# An antibody Fv against an archaeal FeoA family protein

The target was a FeoA family protein from Archaeoglobales: MSLTPLALMKEGSRGIVASIAGGRGAHRNLEDLGIVAGKEIRVIRNSGGAVLVAVNGTRLVVGRGLAMKVMVDAEQKN

The starting antibody Fv was: VH: EVKLEESGGGLVQPGGSMKLSCAASGFTDKNYFMDWVRQSPEKGLEWVAEIYDSNNPNAIHYAESVKGRFTVSRDDSKSSVYLQMNSLRAEDTGIYYCSGSTFDYWGQGTLVTVSA VL: QVVLTQSPGIMSASPGEKVTITCSASSSVILMYWFQQKPGTSPKLWIYSTSNLASGVPARFRGSGSGTSYSLTISRMEAEDAATYYCQQFGRSTVTFGGGTKLEIK

Structure prediction before any mutation:
Amino acid sequence: MSLTPLALMKEGSRGIVASIAGGRGAHRNLEDLGIVAGKEIRVIRNSGGAVLVAVNGTRLVVGRGLAMKVMVDAEQKN
Amino acid sequence: EVKLEESGGGLVQPGGSMKLSCAASGFTDKNYFMDWVRQSPEKGLEWVAEIYDSNNPNAIHYAESVKGRFTVSRDDSKSSVYLQMNSLRAEDTGIYYCSGSTFDYWGQGTLVTVSA
Amino acid sequence: QVVLTQSPGIMSASPGEKVTITCSASSSVILMYWFQQKPGTSPKLWIYSTSNLASGVPARFRGSGSGTSYSLTISRMEAEDAATYYCQQFGRSTVTFGGGTKLEIK
């Protein structure tokens, strides 16, 4: 098990969202984007912690602040 | 190396239909987006559609201007992506590109002309 | 949803001049992307995630910006830089391009 903040994941890597740190606002904002525990998330691009991701077939950008709050069980093969 | 090649463009009357094909090869990752982007002198580059996974309806999205008229699909056994265009209008005229892996790769385009 | 407005639409620059192309967004954008296209060819990813140069892009190019205001800058214009440049952003399940800036060499 290797937990990594989404903001720190390498481009091309993927994993399963393990938890969301922070308060109710961060949870609501990330849930509205479809980012919840148990979902697979893939990093398409990462520059300084703002990330372009794929979640459930949806392509979207997550800013650094929120991306630091998403803990991911990252696959180490990439 | 990744290669993309569009085909199927041509002249069509308003209200007509046309199906574009994009042959893709050389991708090593099965989890990548394919996009259709069109280009005209009036509008420049205009995104048309994306597809991540043909088996997941949440993985297929369209620009509002084409929603309900265009259908994107993907056949992994043929390494191909398709764009079915129905109810064509003059404003659909342009060069249609397929683009892969979130715009890392582009085909050379196929011209679609919608004219009476 | 988000409208990207590029300025100027067309411009000319002499070799060695500094060039700045702007992209204004109708609402806040986290990351901006830039594409270069020469006549008769397909677009090429030029600058990704606001400030990163794509592979093979000369170091004279710079991307910058945040919020609703982004720019592509060429520190010293070269003849090979004559092209049309498009900005692009990702919305939720959408993609938006700017209208383009045609850059010509004098």

The site lay mainly on target strands carrying R42, I44, R45, L52, R59 and V61, with helix residues D32 and L33 at one edge. Binder residues are marked VH or VL and numbered sequentially along each chain; unmarked residues belong to the target. All structures and changes in binding came from computation, not experiment. Each mutant was built from, and compared with, the best design so far, called the working design.

## The heavy-chain loops

The first mutant, N to R at VH position 31, was expected to bind about as well as the start and was not kept. In CDR-H1, a backbone hydrogen bond to R42 gave way to a salt bridge with E40, apparently an even trade.

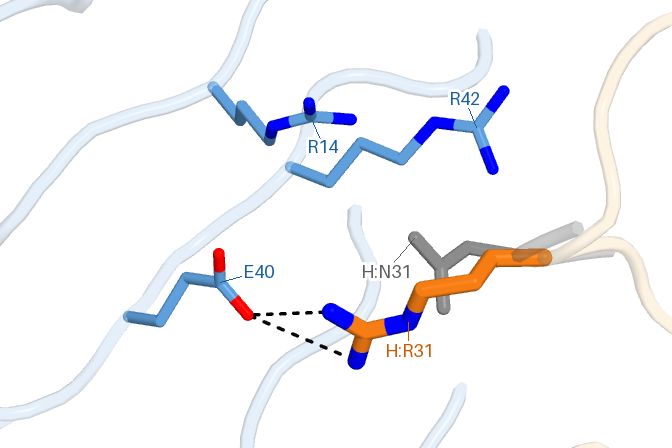
N to R at VH position 31 near R14, E40 and R42, with the old side chain gray, the new one orange and target residues blue. These views use one predicted model apiece and draw its polar contacts as dashes; the description keeps to bonds found in a majority of the models.

Combining D to T at VH position 29 with N to D at VH position 31 gave an expected stronger binder, which became the working design. VH T29 gave up a salt bridge with R42, while VH D31 kept the backbone hydrogen bond to it. VH Y52 gained contact with A54, and VH H61 with T58. The negative charge may have been better placed at VH position 31, but neither substitution was tested alone.

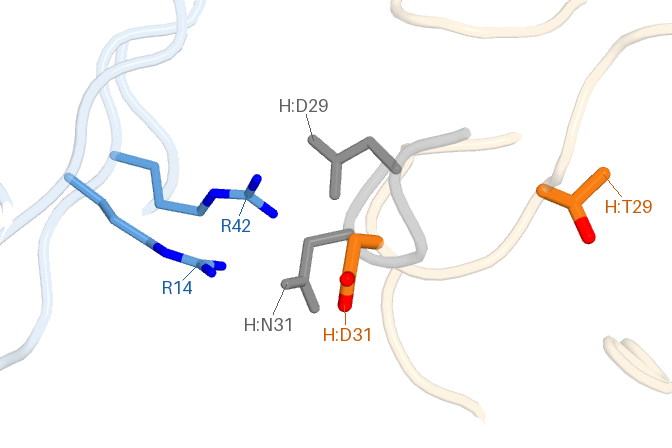
D to T at VH position 29 and N to D at VH position 31, with R14 and R42.

A much weaker binder was expected from K to N at VH position 30 with T to V at VH position 102. Neither residue at VH position 30 engaged the target consistently. VH T102, in CDR-H3, had rested against I44 and R59, hydrogen bonding to R59 and, through a backbone bond, to R45. Valine, similar in shape but lacking the hydroxyl, touched I44 and L52 and made neither bond, a likely source of the loss.

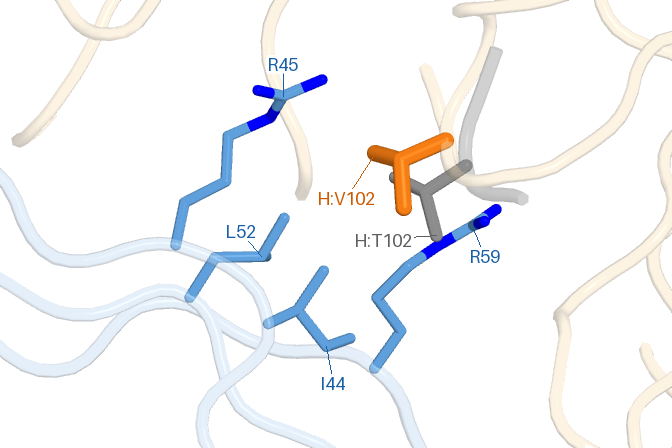
T to V at VH position 102, with I44, R45, L52 and R59.

## The light-chain rim and CDR-H2

S to G at VH position 101 with R to K at VL position 92 left expected binding essentially unchanged, and the working design stood. Serine and glycine both only grazed R45. Lysine preserved the CDR-L3 hydrogen bond to the D32 backbone, although contacts between VL position 92 and L33 and between VH T102 and I44 lapsed.

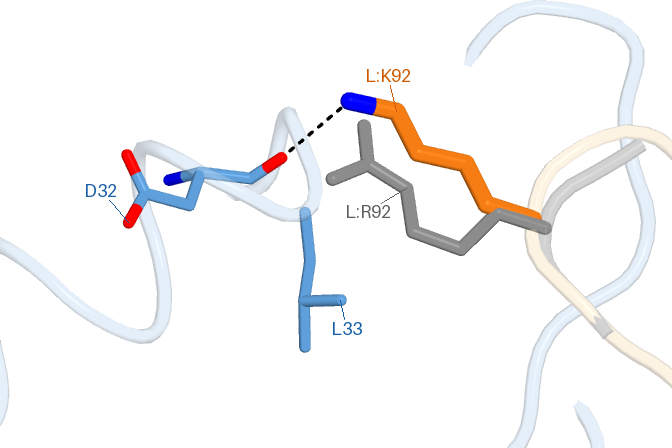
R to K at VL position 92, with D32 and L33.

With L to F at VL position 31, the mutant was expected to be a weaker binder. The ring retained leucine's CDR-L1 contacts with A50 and V61 and also reached S47. The added contact did not explain the decline; the bulkier ring may have fitted poorly.

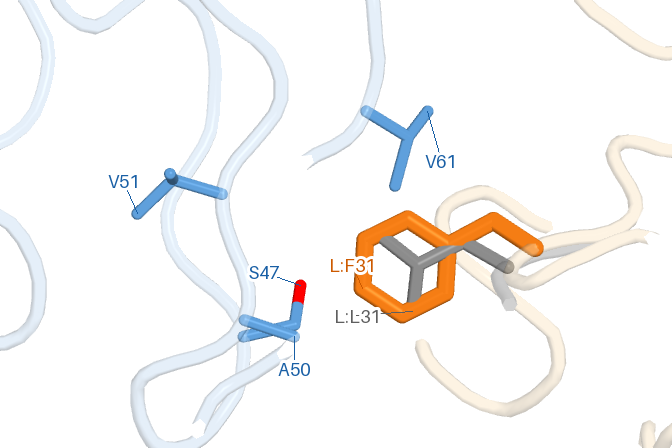
L to F at VL position 31, with S47, A50, V51 and V61.

Y to L at VH position 52 together with L to E at VL position 31 was expected to make a stronger binder, and both were carried forward. In CDR-H2, tyrosine had lain against A54, whereas leucine only brushed R42 and G57. VL E31 kept V61 but released A50. Elsewhere, VL Y33 met R45 and VL F90 met V61, while VH F33 lost A54, G57 and T58. Glutamate might have suited this arginine-rich face, but it formed no salt bridge, and the credit could not be divided.

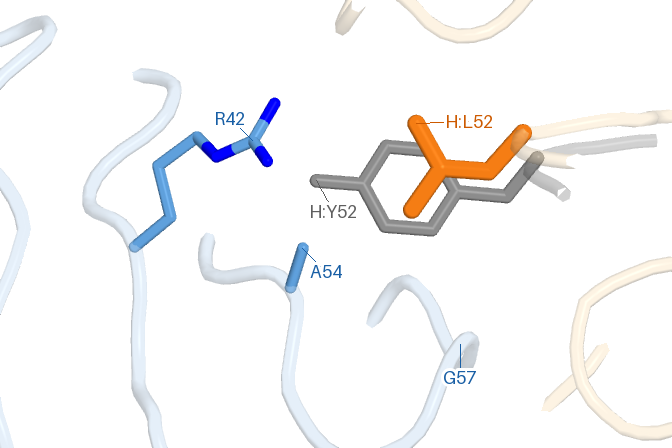
Y to L at VH position 52, with R42, A54 and G57.

## Around target R59 and R45

Changing T to L at VH position 102 produced an expected much weaker binder. Leucine retained the contacts with I44 and R59 and the backbone bond to R45, and added L52, but it could not hydrogen bond to R59 as threonine had. New contacts elsewhere did not compensate. This single substitution suggested that a small, hydroxyl-bearing side chain mattered more here than extra hydrophobic surface.

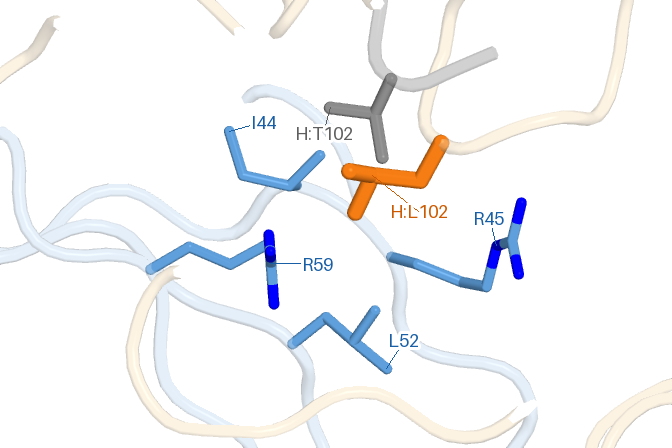
T to L at VH position 102, with I44, R45, L52 and R59.

The mutant with E to I at VH position 50 was also expected to be a far weaker binder. Isoleucine still lay against R59, but the salt bridge from CDR-H2 was gone. An enclosed arginine that loses a counter-charge is costly to bury, which probably explained the drop.

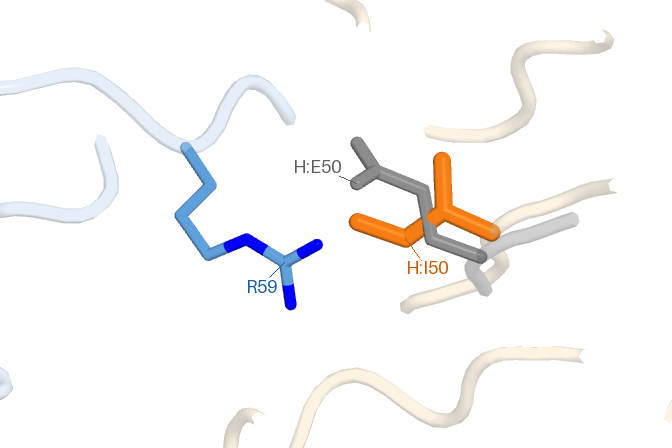
E to I at VH position 50, with R59.

No real change in binding was expected from F to Y at VH position 33, and it was not adopted. Tyrosine kept the CDR-H1 contacts with I44 and R59, added A54, and hydrogen bonded to the backbones of G57 and R59. These bonds may only have repaid the cost of removing water from the hydroxyl.

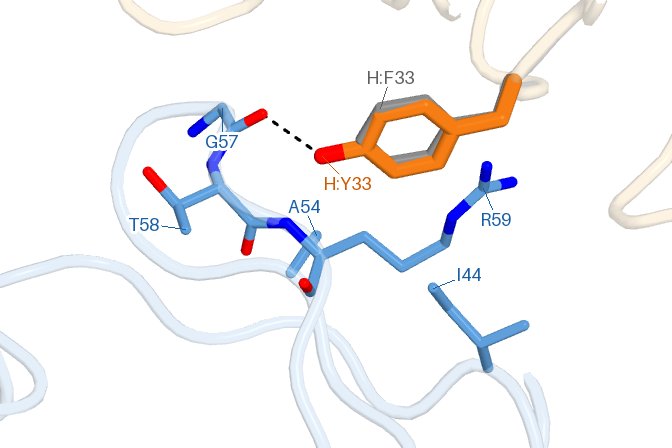
F to Y at VH position 33, with I44, A54, G57, T58 and R59.

Pairing Y to F at VL position 48 with G to A at VL position 91 gave an expected weaker binder. Before and after, the framework ring only skimmed R45 and S47, and VL position 91 only skimmed R59. The contacts left this result unexplained.

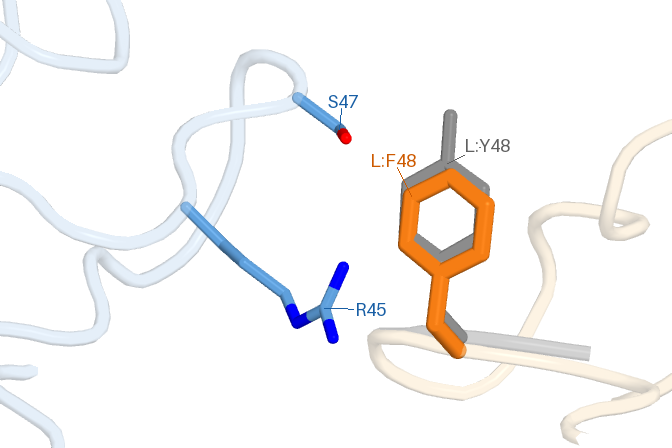
Y to F at VL position 48, with R45 and S47.

After L to G at VH position 52, a much weaker binder was expected. Leucine's light contacts with R42 and G57 vanished. VH F33 lost I44 and gained G57 and T58, and VH D53 formed a salt bridge with R42. Leucine had perhaps supported its neighbours or stiffened the loop, which glycine could not do.

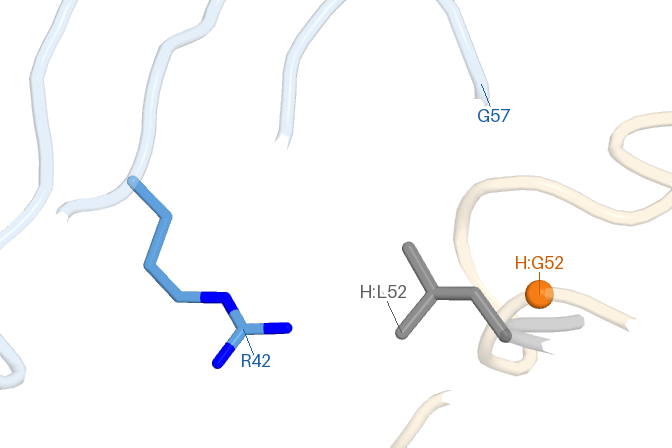
L to G at VH position 52, with R42 and G57.

## CDR-L3 and the surrounding loops

S to G at VL position 93 was expected to yield a stronger binder and entered the working design. Serine had been in marginal contact with T58 and R59, whereas glycine formed a backbone-to-backbone hydrogen bond with R59. VL R92 also reached L60, VH F33 regained A54, and VH H61 met T58. Removing the side chain probably let CDR-L3 settle against the target strand.

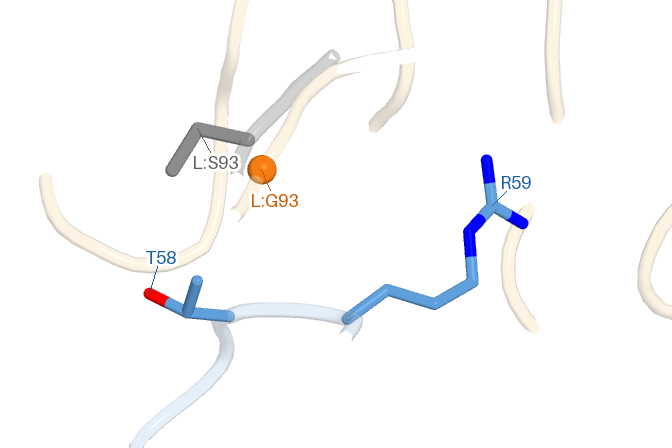
S to G at VL position 93, with T58 and R59.

The mutant carrying N to Q at VL position 52 and G to T at VL position 93 was expected to be a weaker binder. Glutamine made fuller contact with S47 from CDR-L2. However, threonine lost the backbone bond to R59 and only grazed T58, and VL R92 left L60. This fitted a preference for glycine, although the two substitutions were not separated.

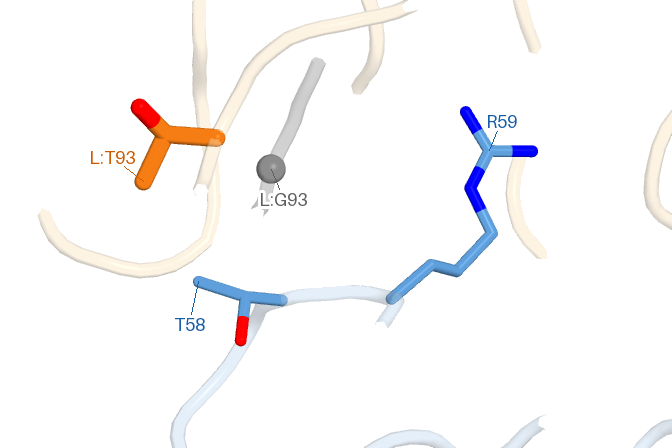
G to T at VL position 93, with T58 and R59.

A weaker binder was likewise expected from D to I at VH position 35 with N to D at VH position 56. The first removed a CDR-H1 salt bridge with R59, and the second a faint contact with target N56. VH T102 also lost its hold on R59, suggesting that the groups around this arginine depended on one another.

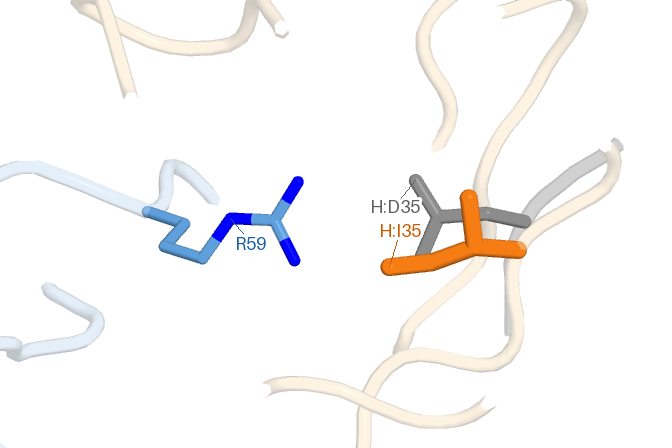
D to I at VH position 35, with R59.

F to Y at VL position 90 was expected to bind much as before and was set aside. Both rings covered L52, R59 and V61, and a new hydrogen bond from VL R92 to the L33 backbone brought no evident benefit.

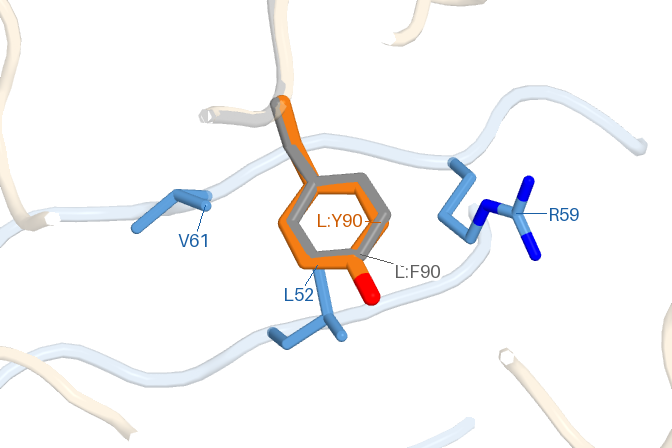
F to Y at VL position 90, with L52, R59 and V61.

L to G at VH position 52 plus I to S at VL position 30 made an expected far weaker binder. Serine only brushed V61 and G63, where isoleucine had nestled. VH D31 lost the salt bridges it had by then formed with R14 and R42, although VH D53 gained one with R42. Since the glycine alone had been very costly earlier, serine's share remained uncertain.

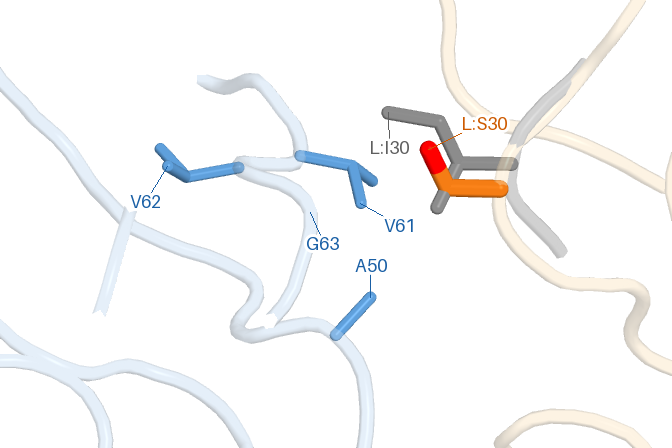
I to S at VL position 30, with A50, V61, V62 and G63.

With T to I at VH position 102 and N to S at VL position 52, the expectation was a weaker binder. Isoleucine touched I44, R45 and L52 but made neither of threonine's hydrogen bonds, echoing valine. Serine gave up only a slight contact with S47.

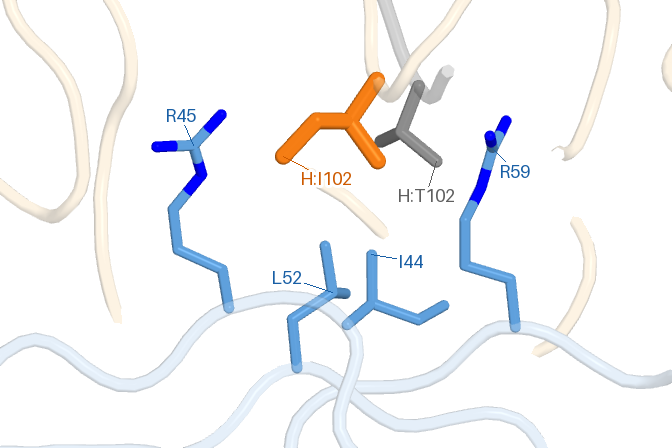
T to I at VH position 102, with I44, R45, L52 and R59.

## The interface as a whole

The best design overall was the mutant that introduced VL G93: VH: EVKLEESGGGLVQPGGSMKLSCAASGFTTKDYFMDWVRQSPEKGLEWVAEILDSNNPNAIHYAESVKGRFTVSRDDSKSSVYLQMNSLRAEDTGIYYCSGSTFDYWGQGTLVTVSA VL: QVVLTQSPGIMSASPGEKVTITCSASSSVIEMYWFQQKPGTSPKLWIYSTSNLASGVPARFRGSGSGTSYSLTISRMEAEDAATYYCQQFGRGTVTFGGGTKLEIK

It also carried VH T29, VH D31, VH L52 and VL E31. It was expected to be a far stronger binder than the start, and its interface was modelled with confidence.

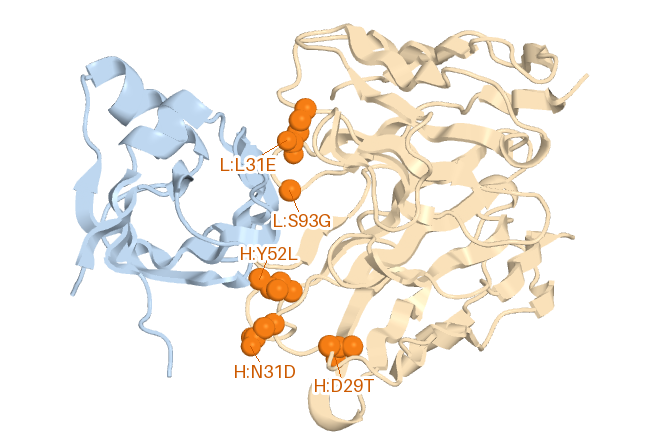
The final complex, with the target pale blue, the binder pale orange and side chains that differ from the start as orange spheres.

The predictions favored a binder organized around R59, with acidic side chains at VH positions 35 and 50, threonine at VH position 102, and glycine at VL position 93 to reach its backbone. Aromatic rings at VH position 33 and VL position 90, either F or Y, covered the neighbouring hydrophobic surface of I44, L52 and V61. In the best model, VH D31 paired with R14 and R42, VH D104 paired with R45, and a long basic residue at VL position 92 reached the D32 backbone. The predictions disfavored hydrophobic replacements for the polar partners of R59, glycine at VH position 52 and phenylalanine at VL position 31, even when these brought new contacts.